Fitting a minibinder to a helix and loop on a bacterial rubrerythrin domain

A protein surface that mixes greasy, polar and charged groups poses a problem for a binder, which has to cover the hydrocarbon without stranding the polar atoms beside it. The site considered here, on a bacterial rubrerythrin diiron-binding domain-containing protein, was of this kind, with tyrosines and isoleucines lying next to acidic side chains. Nothing below was measured, and every structure and every effect on binding is a computed prediction.

Target sequence: MQLNTSASVISFAKQLEADSASFYDKMAERYPKAAELFLAISKENSKYTMMIQRAYYGVITDAIEGCFAFSVKTDKYTFEKEPGKELDYTDALKQAIDIEEKLISFYTDAAEQSKAFMADVPRTFLIVAKKRKAREDKLRMLLKET

Starting minibinder, 70 residues: QTLAERVKNMSPEEKAQLEKEAAERSKFIDPNSPKFQKRMQILIEKADNGKKFDPQSERVILSFVLQLQQ

The site ran along a target helix from Met50 to Asp62, continued into a loop bearing Ile64, Glu65, Cys67 and Phe68, and took in Thr5 to Ala7 near the N-terminus. The starting binder met it with its second, third and fourth helices and their connecting loops. Each variant was built on the best design so far, called the reference, and compared with it.

The variant with Q56E and S57L was predicted to bind much more tightly than the starting design. Both positions lay in the binder's fourth helix. Gln56 had rested on the target's Ala7, whereas Glu56 lay against the target's Tyr56, Tyr57 and Ile60 and hydrogen-bonded to that Tyr57. Ser57 had touched the target's Ile64, and the larger Leu57 met Ile60, Thr61 and Glu65. The binder also shifted: its Asp54 and Arg39 gained hydrogen bonds to the target backbone, while its Phe36, Leu43 and Lys51 each gave up an interaction. Better coverage of the helix and new polar anchors probably outweighed those losses, although neither replacement could be credited alone. This variant became the reference.

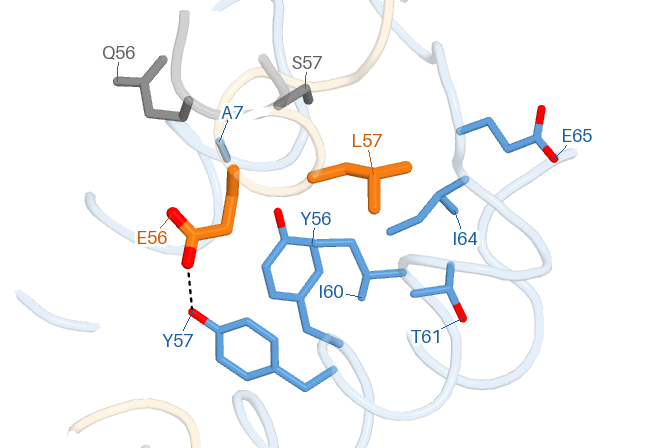
Q56E and S57L near the target's Tyr56, Tyr57, Ile60 and Thr61, with old side chains in gray, new ones in orange and target residues in blue. In every panel, a dashed line is a polar contact in that particular model; only those that persist from model to model count as bonds in the text.

In silico, I29W with D54W lowered affinity sharply. The binder's loop residue Ile29 had leaned on the target's Tyr57, and Asp54, in another loop, had hydrogen-bonded to the target's Tyr56 and the backbone of Ser6 and Ala7. The variant could not be placed reliably on the target. Tryptophan cannot accept hydrogen bonds as a carboxylate does, and either bulky ring may also have been hard to fit.

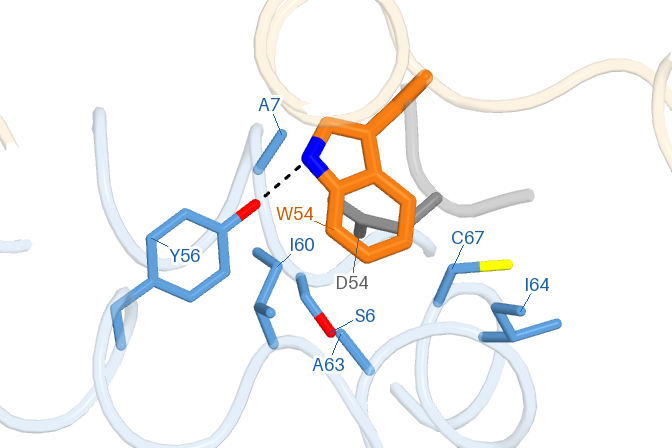
D54W beside the target's Ser6, Ala7 and Tyr56.

After K52G and E56L, modelled binding moved far below that of the reference. The binder's Lys52 had only grazed the target loop, but Glu56 had supplied a hydrogen bond to the target's Tyr57 that leucine could not make. No dependable bound arrangement emerged. The missing bond was a plausible cause, though glycine might also have loosened the binder's loop.

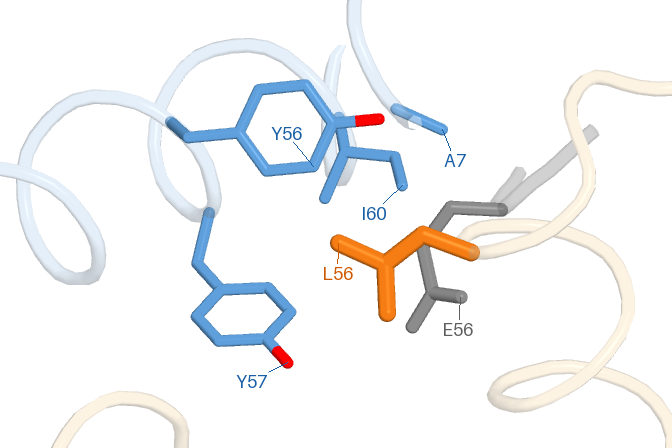
E56L with the target's Tyr56, Tyr57 and Ile60.

The predicted effect of F53M with E56A was to weaken binding greatly. The binder's loop residue Phe53 had lain against the target's Glu65, and methionine exchanged its rigid ring for a flexible chain. Alanine lacked both the reach and the carboxylate that Glu56 had offered the target's tyrosines. With the variant's position uncertain, the loss could not be divided between them.

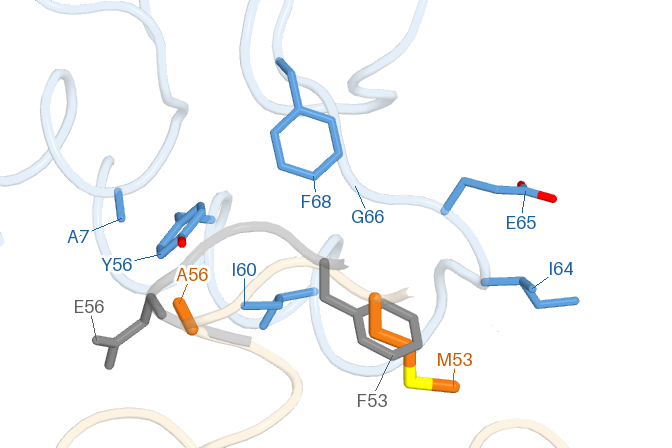
E56A and F53M near the target's Tyr56, Ile60, Ile64 and Glu65.

When R25G and K52L were modelled, they appeared to impair binding severely, and no reliable complex formed. Arg25, in the binder's second helix, had lain against the target's Tyr57. Glycine removed that side chain and tends to destabilize helices, which seemed a likelier explanation than the change at the binder's peripheral Lys52.

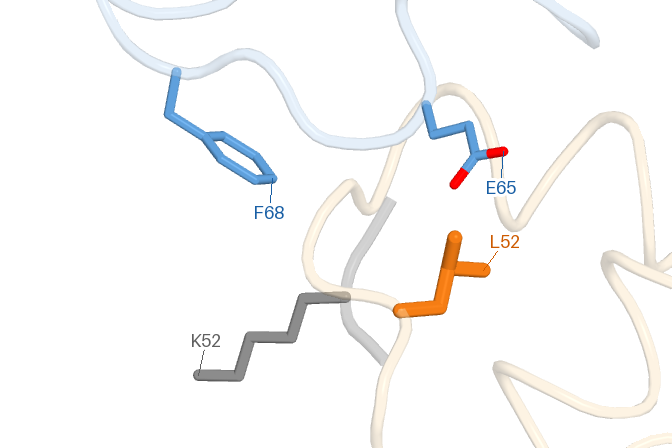
K52L near the target's Glu65 and Phe68, with the variant laid onto the earlier design's pose.

The variant with I42E and K46M was predicted to bind more tightly than the reference. Both positions lay in the binder's third helix, and neither Ile42 nor Glu42 made lasting contact with the target. Lys46 had formed a salt bridge with the target's Glu65, whereas Met46 settled against Ile64. The binder's Phe53 now reached Ile64 too, and its Asp54 touched the target's Cys67. An exposed salt bridge is often worth little in water, so trading one for hydrophobic contact may have paid, though Glu42 could have helped indirectly. This became the reference, carrying Q56E, S57L, I42E and K46M, with the binder's Lys51 paired to the target's Glu65.

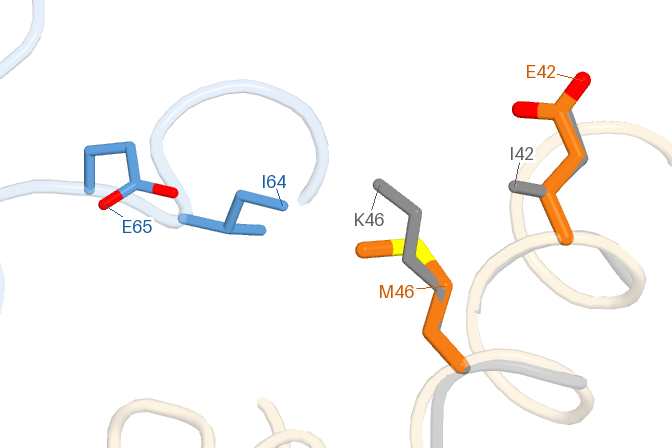
K46M and I42E with the target's Ile64 and Glu65.

R39L with D54P was computed to cut affinity steeply. Arg39, in the binder's third helix, had lain on the target's Thr61, hydrogen-bonded to its backbone and formed a salt bridge with Asp62. The binder's Asp54 had held the target's Ser6, Ala7 and Tyr56 through hydrogen bonds. Neither new side chain could do this polar work, which may be why the model found no settled placement.

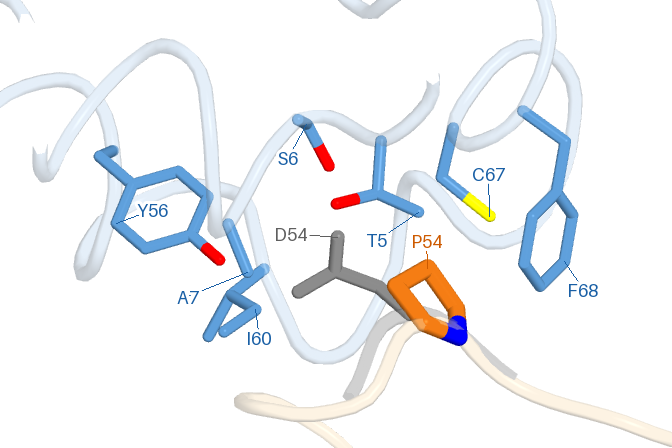
D54P near the target's Ser6, Ala7, Tyr56 and Cys67, with the variant laid onto the earlier design's pose.

Per the model, R39E and K51L sent binding steeply downward. The binder's Arg39 and loop residue Lys51 had paired with the target's Asp62 and Glu65, respectively. One positive charge was reversed and the other removed, and the resulting complex was too uncertain to read. A poorer match to this acidic stretch was the natural inference.

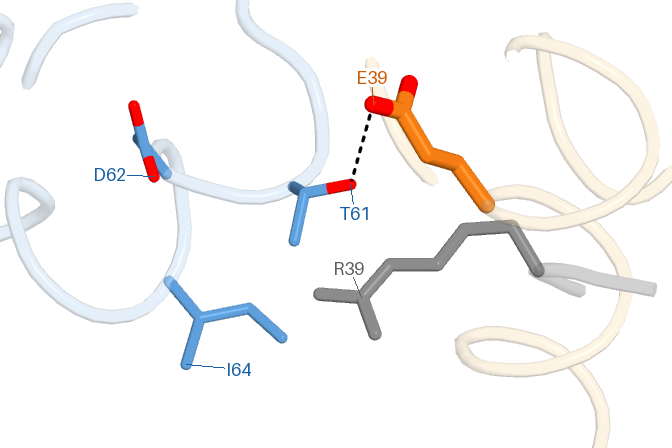
R39E beside the target's Thr61, Asp62 and Ile64.

Together, K52P and F53Y greatly weakened predicted binding. Like the lysine before it, the binder's Pro52 only brushed the target. Tyr53 gave up the contact Phe53 had made with the target's Ile64 and merely skimmed Cys67 and Phe68, while the binder's Lys51 lost its salt bridge to Glu65. Proline's constrained backbone or tyrosine's added hydroxyl may have displaced the loop.

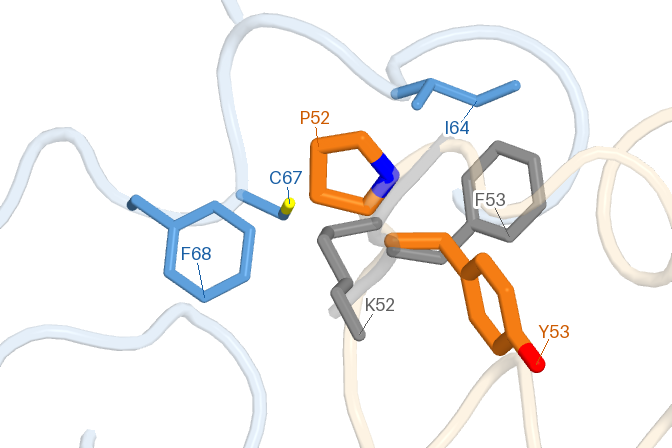
F53Y and K52P near the target's Ile64, Cys67 and Phe68.

Modelling I29M with L43N suggested heavily impaired binding. The binder's Met29 kept the contact Ile29 had made with the target's Tyr57. In the third helix, Leu43 had covered the target's Thr61, and Asn43 instead hydrogen-bonded to that residue's backbone. The binder's Leu57 also gained contact with the target's Ala63. These changes did not clearly explain so large a drop, though the new hydrogen bond may have been poor compensation for lost hydrophobic cover.

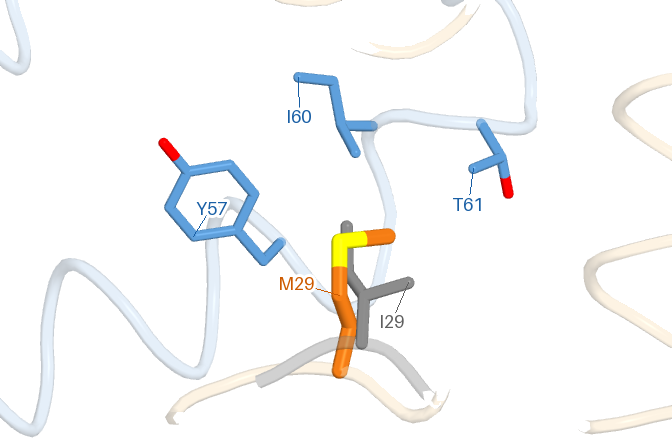
I29M with the target's Tyr57, Ile60 and Thr61.

The variant with F28I and L57Y was expected to bind far less tightly than the reference, and its placement was unresolved. Phe28, in the binder's second helix, had spread across the target's Met50, Gln53, Arg54 and Tyr57, while the binder's Leu57 had fitted against Ile60 and Thr61. Isoleucine probably offered too little surface at the first position, or tyrosine too much bulk at the second.

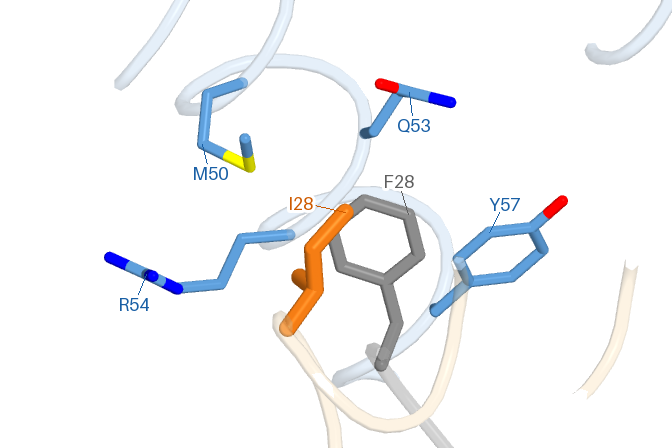
F28I beside the target's Met50, Gln53, Arg54 and Tyr57.

In silico, E56L with Q67R reduced affinity by a wide margin. Position 67, in the binder's fourth helix, stayed clear of the target with either side chain. The binder's Leu56 still touched the target's Tyr56 and Tyr57, but it lost the Tyr57 hydrogen bond and the Ile60 contact that glutamate had made. This suggested that hydrophobic contact alone was insufficient here, although an indirect effect of Arg67 could not be excluded.

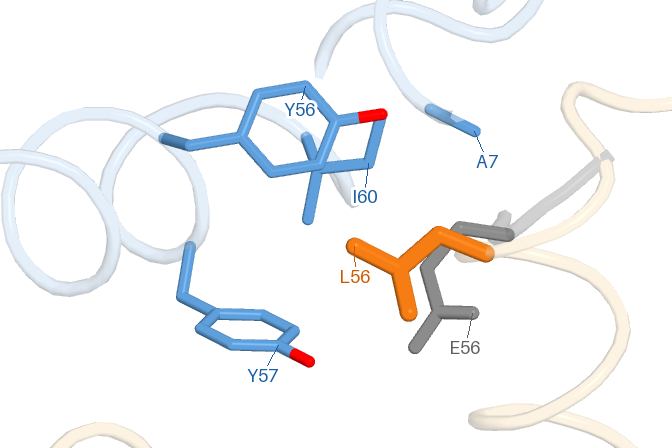
E56L near the target's Ala7, Tyr56, Tyr57 and Ile60.

With K51T and E56R, computed binding fell a long way, and no trustworthy pose remained. Threonine could not reproduce the salt bridge from the binder's Lys51 to the target's Glu65. Arginine replaced the binder's Glu56, a hydrogen-bond acceptor beside the target's Tyr57, with a longer, oppositely charged donor. Either change could have unseated the binder.

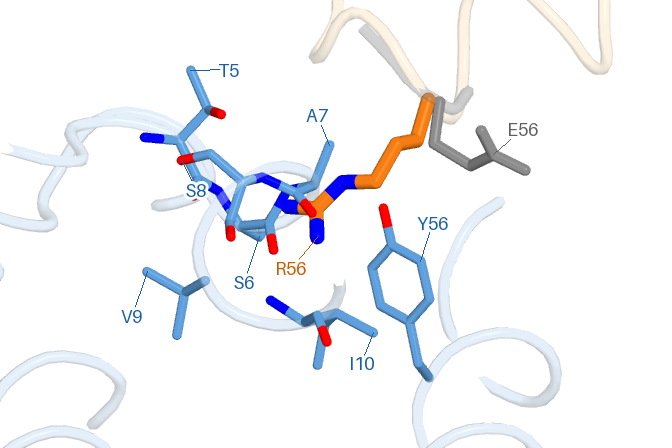
E56R near the target's Ser6, Ala7 and Tyr56, with the variant laid onto the earlier design's pose.

What K51R and F53W did to predicted binding was to weaken it substantially. The binder's Trp53 lay on the target's Ile64, as Phe53 had. Arg51 kept the positive charge of lysine, yet it hardly reached the target's Glu65 and the salt bridge disappeared. The loop seemed sensitive to side-chain shape, though the contacts only partly accounted for the size of the loss.

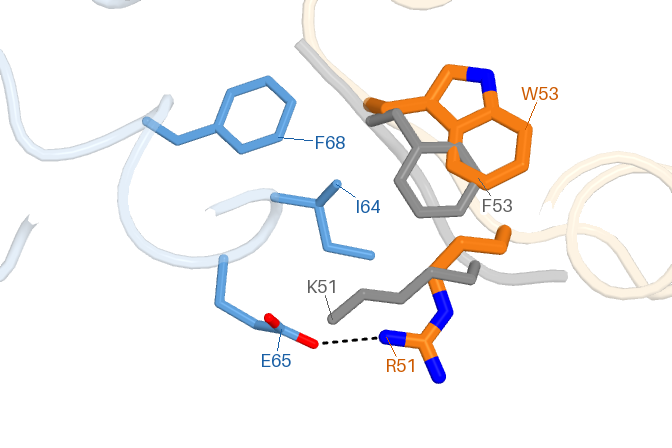
F53W and K51R with the target's Ile64, Glu65 and Phe68.

In the model, F28W with L57F appeared to damage binding badly. Both replacements enlarged hydrophobic binder side chains that already met the target helix, Phe28 between Met50 and Tyr57, and Leu57 at Ile60 and Thr61. The variant had no well-defined position, so crowding was only an inference, but it agreed with the earlier result for tyrosine at binder position 57.

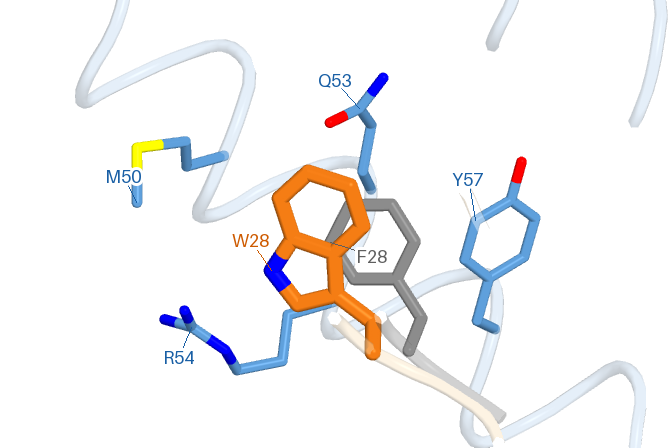
F28W beside the target's Met50, Gln53, Arg54 and Tyr57.

The variant with F28A and R39K was predicted to bind much less tightly than the reference and could not be docked with confidence. Alanine removed the binder's ring from the patch around the target's Met50 and Tyr57. Lysine kept the charge of the binder's Arg39, but lacked the branched guanidinium group that had suited simultaneous bonding to the target's Thr61 and Asp62. Either loss might have sufficed.

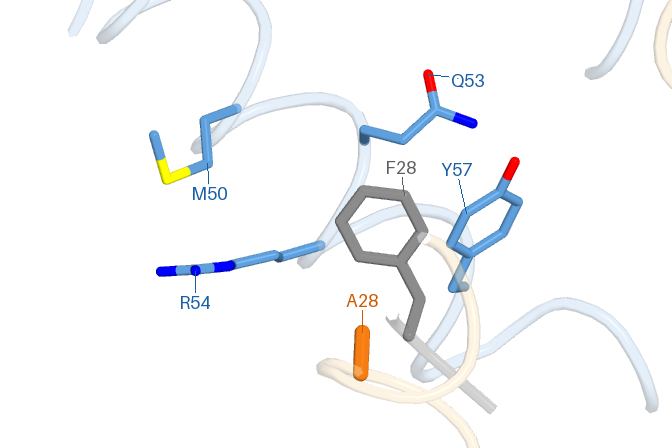
F28A with the target's Met50, Gln53, Arg54 and Tyr57.

The best design overall carried I42E, K46M, Q56E and S57L. It was predicted to bind far better than the starting design, with a confidently modelled interface.

Final sequence: QTLAERVKNMSPEEKAQLEKEAAERSKFIDPNSPKFQKRMQELIEMADNGKKFDPELERVILSFVLQLQQ

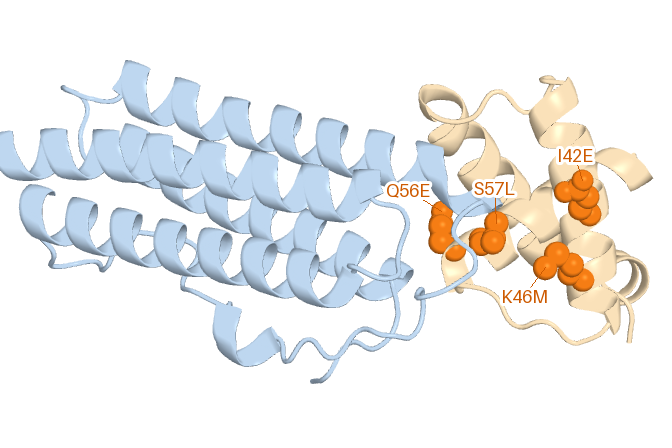
The whole final complex, with the target in pale blue, the binder in pale orange and side chains that differ from the start as orange spheres.

The predictions favored hydrophobic side chains of well-matched size along the target's helix and loop. On the binder, these were Phe28 across the patch from Met50 to Tyr57, with Arg25 and Ile29 flanking that tyrosine; Leu57 on Ile60 and Thr61; Met40 and Leu43 on Thr61; and Met46 and Phe53 on Ile64. They also favored particular polar partners: the binder's Glu56 for the target's Tyr57, Asp54 for Ser6, Ala7 and Tyr56, Arg39 for Thr61 and Asp62, and Lys51 for Glu65.

The same predictions argued against stripping or reversing those charges, placing aromatic rings at binder position 57, resizing the rings at 28 and 53, or introducing glycine or proline at the interface. Even swaps between lysine and arginine appeared only in variants with weaker modelled binding. Because all replacements came in pairs, these preferences were better supported as an overall pattern than as verdicts on single residues.